# Designing a minibinder against RNA 2',3'-cyclic phosphodiesterase

The target is an RNA 2',3'-cyclic phosphodiesterase from unclassified Anaerolineaceae.

Target sequence: MRTFIAIDFSPQIREKIGEIIEYFKTQTPDYALKWVEPQNLHMTIKFLGEVSEAHLQTIKDLLSDTIKGRSAFEIEVTGLGMYPSAQKPRVIWLGVEGSDPLKDIHKSLDQALQKASIPPDKRGLSPHLTIARVRRNVETLIVQDIGKTLSQFKIDSLGKCTIDKIVLYKSTLTPGGPIYEPLLSIPLDKV

Starting binder sequence: GVSLERFIEAGAPFVDDLKEFRAIYEEFPGEISLDEAAEIFEDFVDLGENPDADELAEQFLARLQ

Structure prediction before any mutation:
């Protein structure tokens, strides 16, 4: 099964992100972008990839041991960016500030999950929240125009969100998009 | 179009368990375009946030051609 470890956002933050997505849809060609559905909004901490059923319980135990005793923390969703660049956008994302605890969790998970043969990430955590992807069948000039259009917008802070749990997700890809199912949800301790 | 056989052959170097990779192709009613195949592969390896997904999809697309 295909899995990743992530955090979720508060309903208030999801609503504000939804408003931004709906506004951006009015400014871009409908056919050119795949927008993240509100229920799928998340921030990935650790990409696991394909995990066998035989290893799943070991991964759950390692995740639980790594997270146990860690405190809840606050993040702030702010700013707009594009990977790899605004000239050739493939991924449209919102920035995430206050992410030092997430970087610490990611580093600890990298170390712990090697016991389950999950390779450590060669890159550190780059905290961001994906809201859209540009489709591959879009003409180069249209892709450039999307990047120029979206770069004109200043996205200020959407507010703060308390992160009080870490979730292991199963991903199932369908023609209609990914379906994310929680396999394990581990609470963080109250501050 | 891209057949199931070509889709699997092109993806095999990048996928540990081909069962799920095969299953997503089989949800489509017939053969798919090169661009559709690359997009499905990209979504498959992305898992919400693989920073290498676009580069891997280019490598996959090159193997189809």
């Amino acid at each position: 099964m295909r899995t990743f470890i992530a955090i979720d956002f508060s309903p208030q933050i999801r609503e504000k992100i939804g408003e931004i997505i709906e506004y951006f849809k009015t400014q871009t060609p409908d056919y050119a972008l795949k927008w993240v559905e509100p229920q799928n909004l998340h921030m990935t901490i650790k990409f696991l990839g394909e995990v066998s059923e035989a290893h799943l319980q070991t991964i759950k135990d390692l995740l639980s041991d790594t997270i146990k005793g860690r405190s809840a923390f606050e993040i702030e969703v702010t700013g707009l960016g594009m990977y790899p660049s605004a000239q050739k956008p493939r991924v449209i994302w919102l920035g995430v500030e206050g992410s030092d605890p997430l970087k610490d969790i990611h580093k600890s998970l990298d170390q712990a999950l090697q016991k389950a043969s999950i390779p450590p990430d060669k890159r550190g955590l780059s905290p961001h929240l994906t809201i859209a992807r540009v489709r591959r069948n879009v003409e180069t000039l249209i892709v450039q125009d999307i990047g120029k259009t979206l770069s004109q917008f200043k996205i200020d802070s959407l507010g703060k969100c308390t992160i009080d749990k870490i979730v292991l997700y199963k991903s199932t890809l369908t023609p209609g998009g990914p379906i994310y199912e929680p396999l394990l949800s581990i609470p963080l301790d109250k501050v | 179009g891209v057949s199931l056989e070509r889709f699997i052959e092109a993806g095999a170097p990048f996928v540990d368990d081909l069962k799920e990779f095969r299953a997503i192709y089989e949800e489509f009613p017939g053969e798919i375009s090169l661009d559709e195949a690359a997009e499905i592969f990209e979504d498959f390896v992305d898992l919400g946030e693989n920073p290498d997904a676009d580069e891997l999809a280019e490598q996959f697309l090159a193997r189809l051609q």

All structures and binding outcomes here are computational estimates, and none has been measured.

1. The first candidate puts E39Q and D43W into the binder's helix 3 and ranks worse than the start. In the starting binder, Glu39 forms salt bridges with target Lys34 and Arg135, while Asp43 pairs with the same lysine. The model cannot place the variant reliably, so its contacts are unknown, but removing negative charge beside a basic patch is a plausible cost. The start remains the working design.

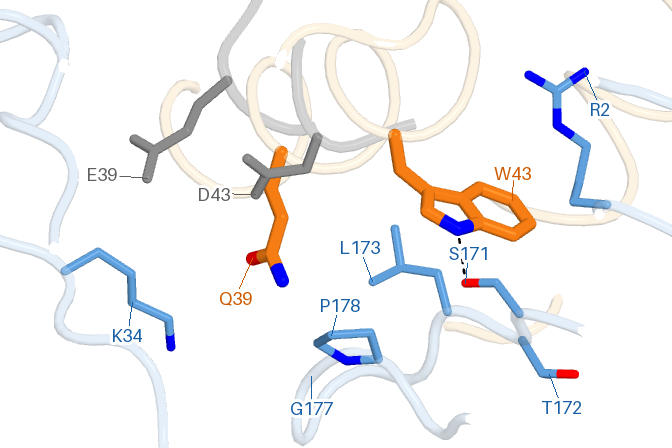
D43W and E39Q near target Lys34 and Leu173, with old side chains in gray, new ones in orange and target residues in blue. Only one of the repeated predictions is pictured each time, with dashes for its possible hydrogen bonds; some don't hold up in repeat predictions, and the text doesn't count them.

2. Together, E27W, V45I and D46W are predicted to stabilize the complex. In binder helix 2, Glu27 reached only target Pro175, whereas Trp27 also covers Leu173 and Thr174, taking over from binder Ile24 and Phe28. Binder position 46 trades its salt bridge with target Arg133 for packing against that arginine and Val91, and binder Glu42 and Asp43 now pair with Arg133. Either residue at binder position 45 only grazes target Phe47. The broad rings probably bury more surface while neighbouring acids satisfy the charge, though no substitution can be credited alone. This becomes the working design.

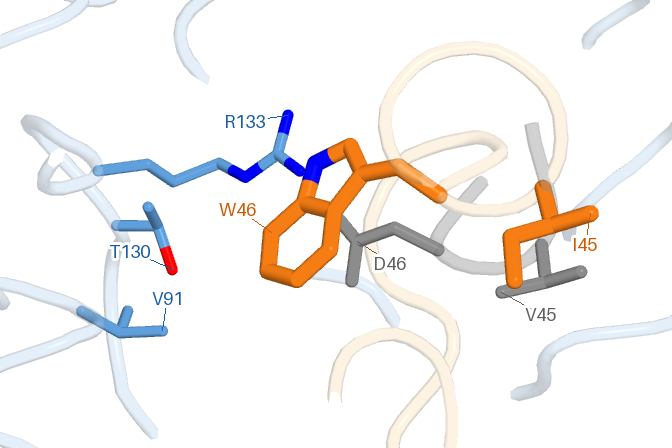
D46W and V45I, shown with target Val91, Thr130 and Arg133.

3. With A23S, W27E and W46D, the binder is predicted to bind much more weakly. Its Glu27 retains only target Pro175, and its Asp46 lies against target Phe47 instead of Val91 and Arg133. Binder Glu42 and Asp43 also lose their bridges to Arg133. Binder position 23 has no lasting contact either way, so losing the rings is the likelier cause. The working design is unchanged.

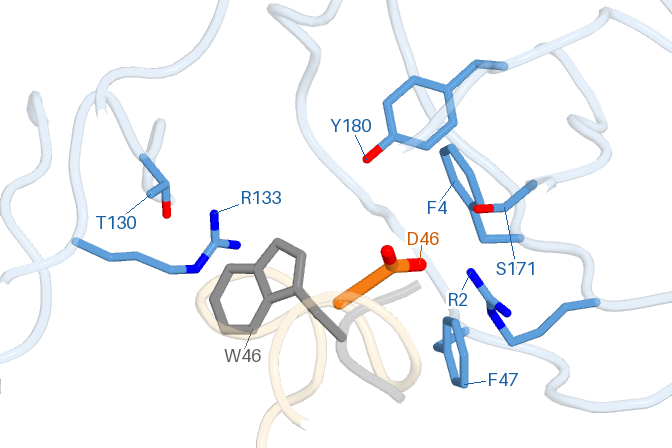
W46D among target Phe4, Phe47 and Arg133.

4. The combination E39D, D43A and E49K ranks far worse and is discarded. In the working design, Glu39 and Asp43 share target Lys34, while the loop residue Glu49 hydrogen-bonds to target His128 and Thr130. The substitutions shorten one acid, remove another and reverse the charge of the last. Any of these could matter, and the variant's placement is too uncertain to say which.

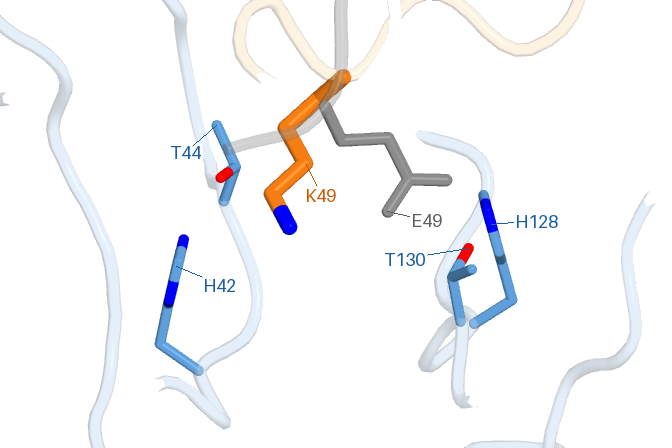
E49K beside target His42, Thr44, His128 and Thr130.

5. E20D, D43E and W46D are expected to hurt considerably. Shortening binder Glu20 breaks its salt bridge with target Arg2. The binder's longer Glu43 keeps target Lys34 but loses Arg133, which pairs with the new Asp46 and no longer with binder Glu42. Swaps that preserve charge can still alter reach, although here their effect is mixed with the loss of a ring. None is kept.

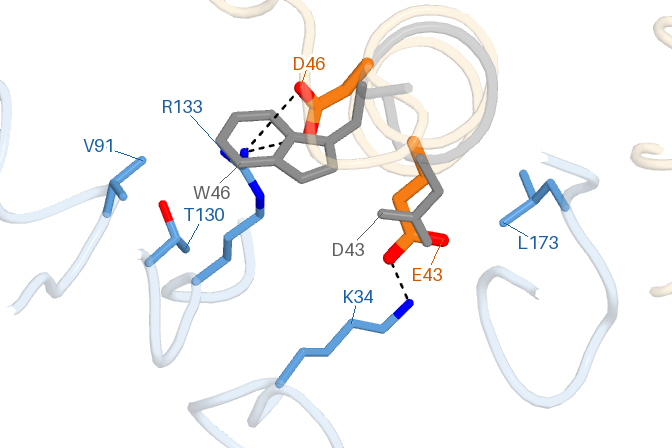
D43E and W46D with target Lys34, Val91, Arg133 and Leu173.

6. A candidate carrying D35E and W46D ranks worse. Binder position 35 rests against target Asn137 with either acid. Binder Asp46 again replaces ring packing with a salt bridge to target Arg133, and binder Asp43 loses its own bridge there. This suggests that another acid at 46 competes with its neighbours, where tryptophan complements them. The working design keeps Asp35 and Trp46.

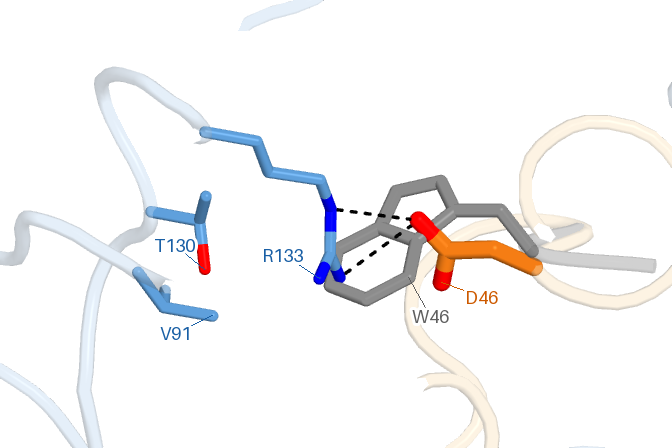
W46D next to target Val91, Thr130 and Arg133.

7. By the model, E42K, E49M and A57Q make the design far less likely to bind. Binder Glu42 had paired with target Arg90, Arg133 and Arg136, which would probably repel a lysine. Methionine cannot reproduce binder Glu49's hydrogen bonds to target His128 and Thr130, while Ala57, in binder helix 4, had only brushed Arg136. No dependable arrangement emerges to check these ideas, and the candidate is dropped.

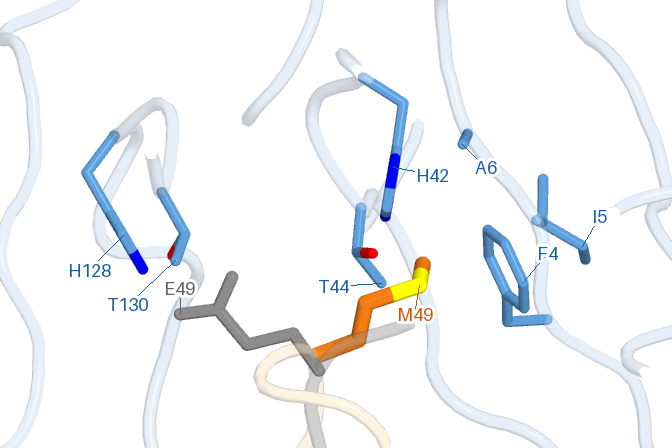
E49M overlaid on the earlier design's pose, near target Thr44, His128 and Thr130.

8. G48Y and D54W are predicted to destabilize the complex greatly. The backbone of binder Gly48 had hydrogen-bonded to target His42 and Thr44. Tyr48 finds no stable partner, and adjacent Leu47 loses target Phe47 and Gly49, perhaps because the loop needs glycine's flexibility. In binder helix 4, Trp54 lies against target Arg90 and Arg136 but gives up the salt bridges Asp54 made with them. Neither substitution carries forward.

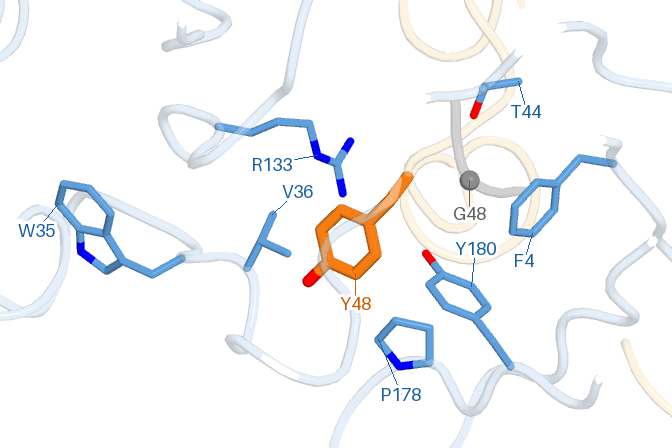
G48Y with target Phe4, Thr44 and Tyr180.

9. The candidate with D16N, E42V and L47I is predicted to bind more tightly. Binder Asn16 removes a negative charge beside target Glu50 and gains a backbone hydrogen bond to it. Binder Ile47 keeps leucine's contacts with target Arg2, Phe47 and Gly49 and adds Thr3, while binder Pro51 settles against Phe47. Binder Val42 still touches target Arg136 but forms no salt bridges, so the other gains may outweigh a cost there. All three substitutions enter the working design.

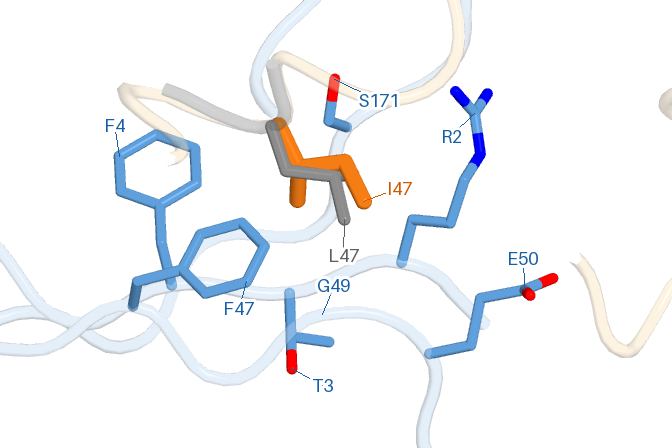
L47I among target Arg2, Thr3, Phe47 and Gly49.

10. Introducing D35S, P51V and A57S gives a candidate that ranks far worse. Binder Asp35, Pro51 and Ala57 had rested against target Asn137, Phe47 and Arg136, respectively. Proline may help hold the loop's shape, but the variant has no trustworthy placement, and the contacts do not explain so large a drop. The working design stands.

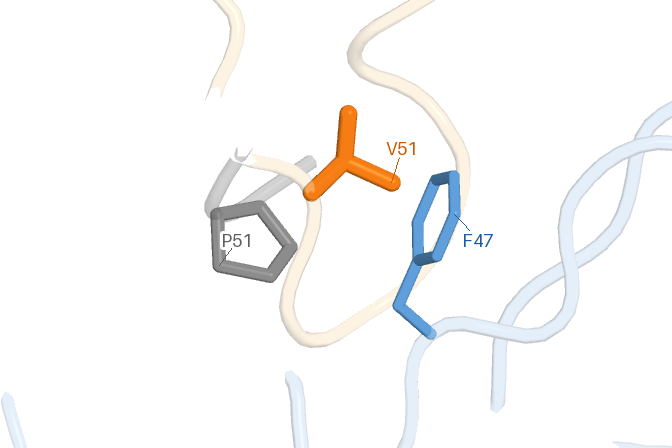
P51V superimposed on the earlier design's pose, beside target Phe47.

11. V15T and V42E are expected to help. In a binder loop, Val15 scarcely met target Glu50, whereas the similarly sized threonine offers a hydroxyl and hydrogen-bonds to it. Binder Glu42 recovers its salt bridges with target Arg90, Arg133 and Arg136, and binder Glu39 pairs with Arg135 again. Both substitutions plausibly suit their charged surroundings better than valine does, and both join the working design.

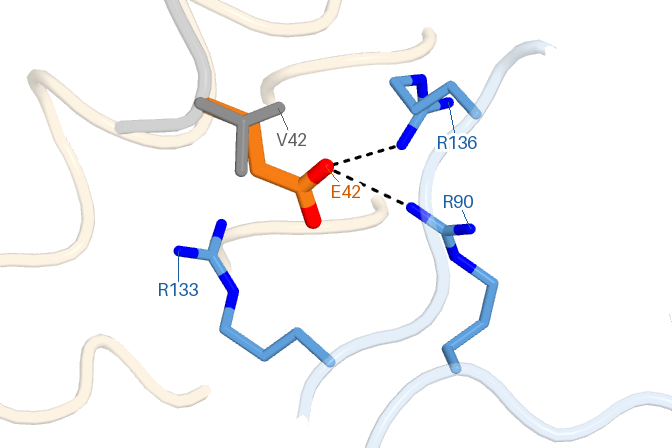
V42E with target Arg90, Arg133 and Arg136.

12. Much weaker binding is predicted for W27K, I47P and G48S. Binder Lys27 keeps only target Pro175 from the surface tryptophan covered. Binder Pro47 meets target Phe4 in place of isoleucine's partners, and Ser48 only skims target Thr44. The whole binder shifts, possibly because the loop's backbone is more restricted just as helix 2 loses packing. The candidate is set aside.

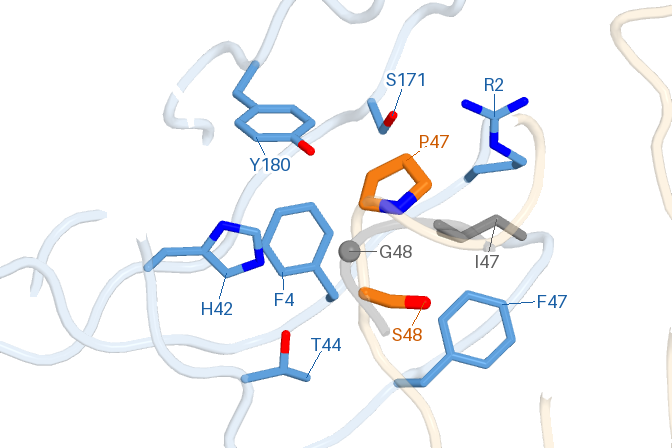
I47P and G48S near target Arg2, Phe4, Thr44 and Phe47.

13. The pair W27T and W46M ranks far worse. Binder Thr27 reaches only target Pro175, and binder Met46 leaves target Arg133 for Phe4 and Phe47. The binder sits differently, losing the bridge from its Glu39 to target Lys34. Methionine is hydrophobic but lacks a flat face, so shape may matter at 46, although the change at 27 confounds this. Both tryptophans stay.

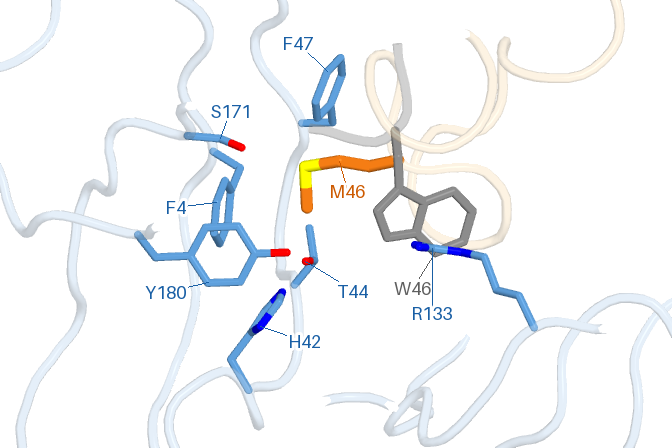
W46M among target Phe4, Phe47 and Arg133.

14. With E42P, I45V and E49D, binding is far less likely by the model. Proline removes the charge that binder Glu42 offered the target's arginines and may distort helix 3. Binder Asp49 may be too short to reach target His128 and Thr130, while binder Ile45 had little contact to lose. These remain inferences because the variant cannot be positioned with confidence, and it is not adopted.

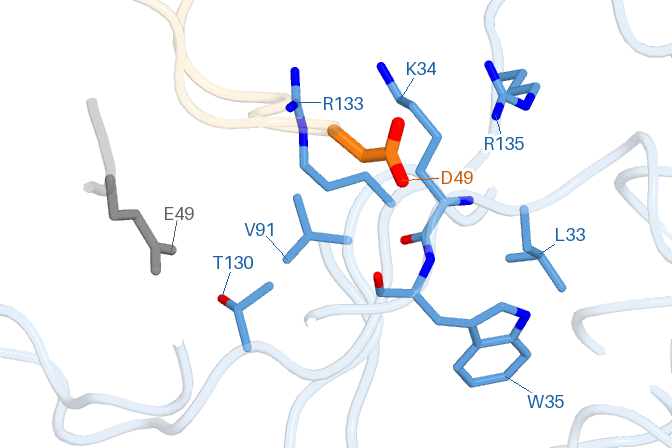
E49D overlaid on the earlier design's pose, with target Lys34, Thr130 and Arg133.

15. E39W and N50F are predicted to destabilize the complex severely. Binder Glu39 had bridged target Lys34 and Arg135 and hydrogen-bonded to the backbone of Arg136, while binder Asn50 lay against target Phe47. The model gives no reliable view of the new contacts, but lost charge or added bulk could be responsible. Neither substitution is retained.

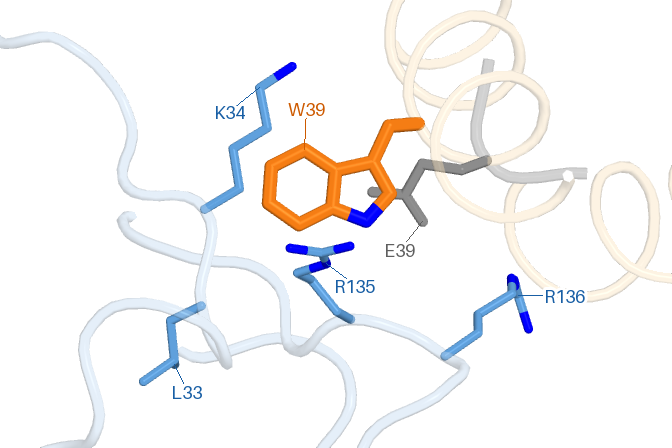
E39W beside target Lys34, Arg135 and Arg136.

The best design overall is candidate 11, which ranks far better than the start and has a confidently predicted interface. It carries V15T, D16N, E27W, V45I, D46W and L47I.

Final binder sequence: GVSLERFIEAGAPFTNDLKEFRAIYEWFPGEISLDEAAEIFEDFIWIGENPDADELAEQFLARLQ

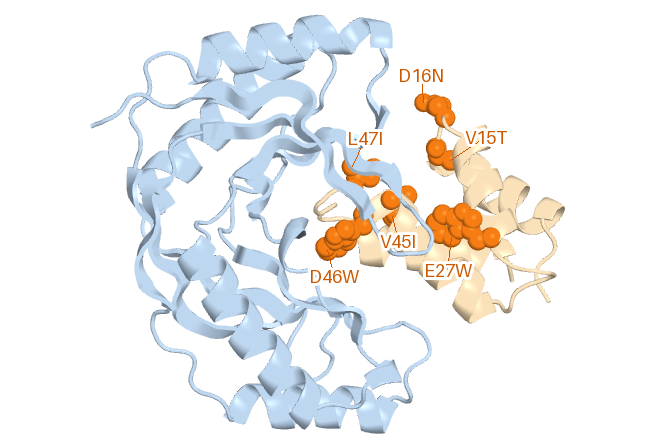
The whole final complex, with the target in pale blue, the binder in pale orange and side chains that differ from the start as orange spheres.

The predictions favor a binder that meets this target's basic surface with acids. Binder Glu39, Glu42 and Asp43, supported by Asp54 and Glu58, engage the patch formed by target Lys34, Arg90, Arg133, Arg135 and Arg136, and binder Glu20 pairs with target Arg2. Beside the target's acidic Glu50, neutral polar residues are favored at binder positions 15 and 16.

For packing, the predictions favor large aromatic side chains at binder position 27, over target Leu173 to Pro175, and at 46, against target Arg133. The binder's loop after helix 3 fares best with a branched hydrophobic residue at 47, glycine at 48, glutamate at 49 reaching target His128 and Thr130, and proline at 51.

The predictions disfavor replacing the tryptophans, altering the acids at binder positions 39, 43 and 49, putting lysine or proline at 42, and adding bulky rings at 48, 50 or 54. Because every candidate combines substitutions, each of these preferences is inferred from groups of changes.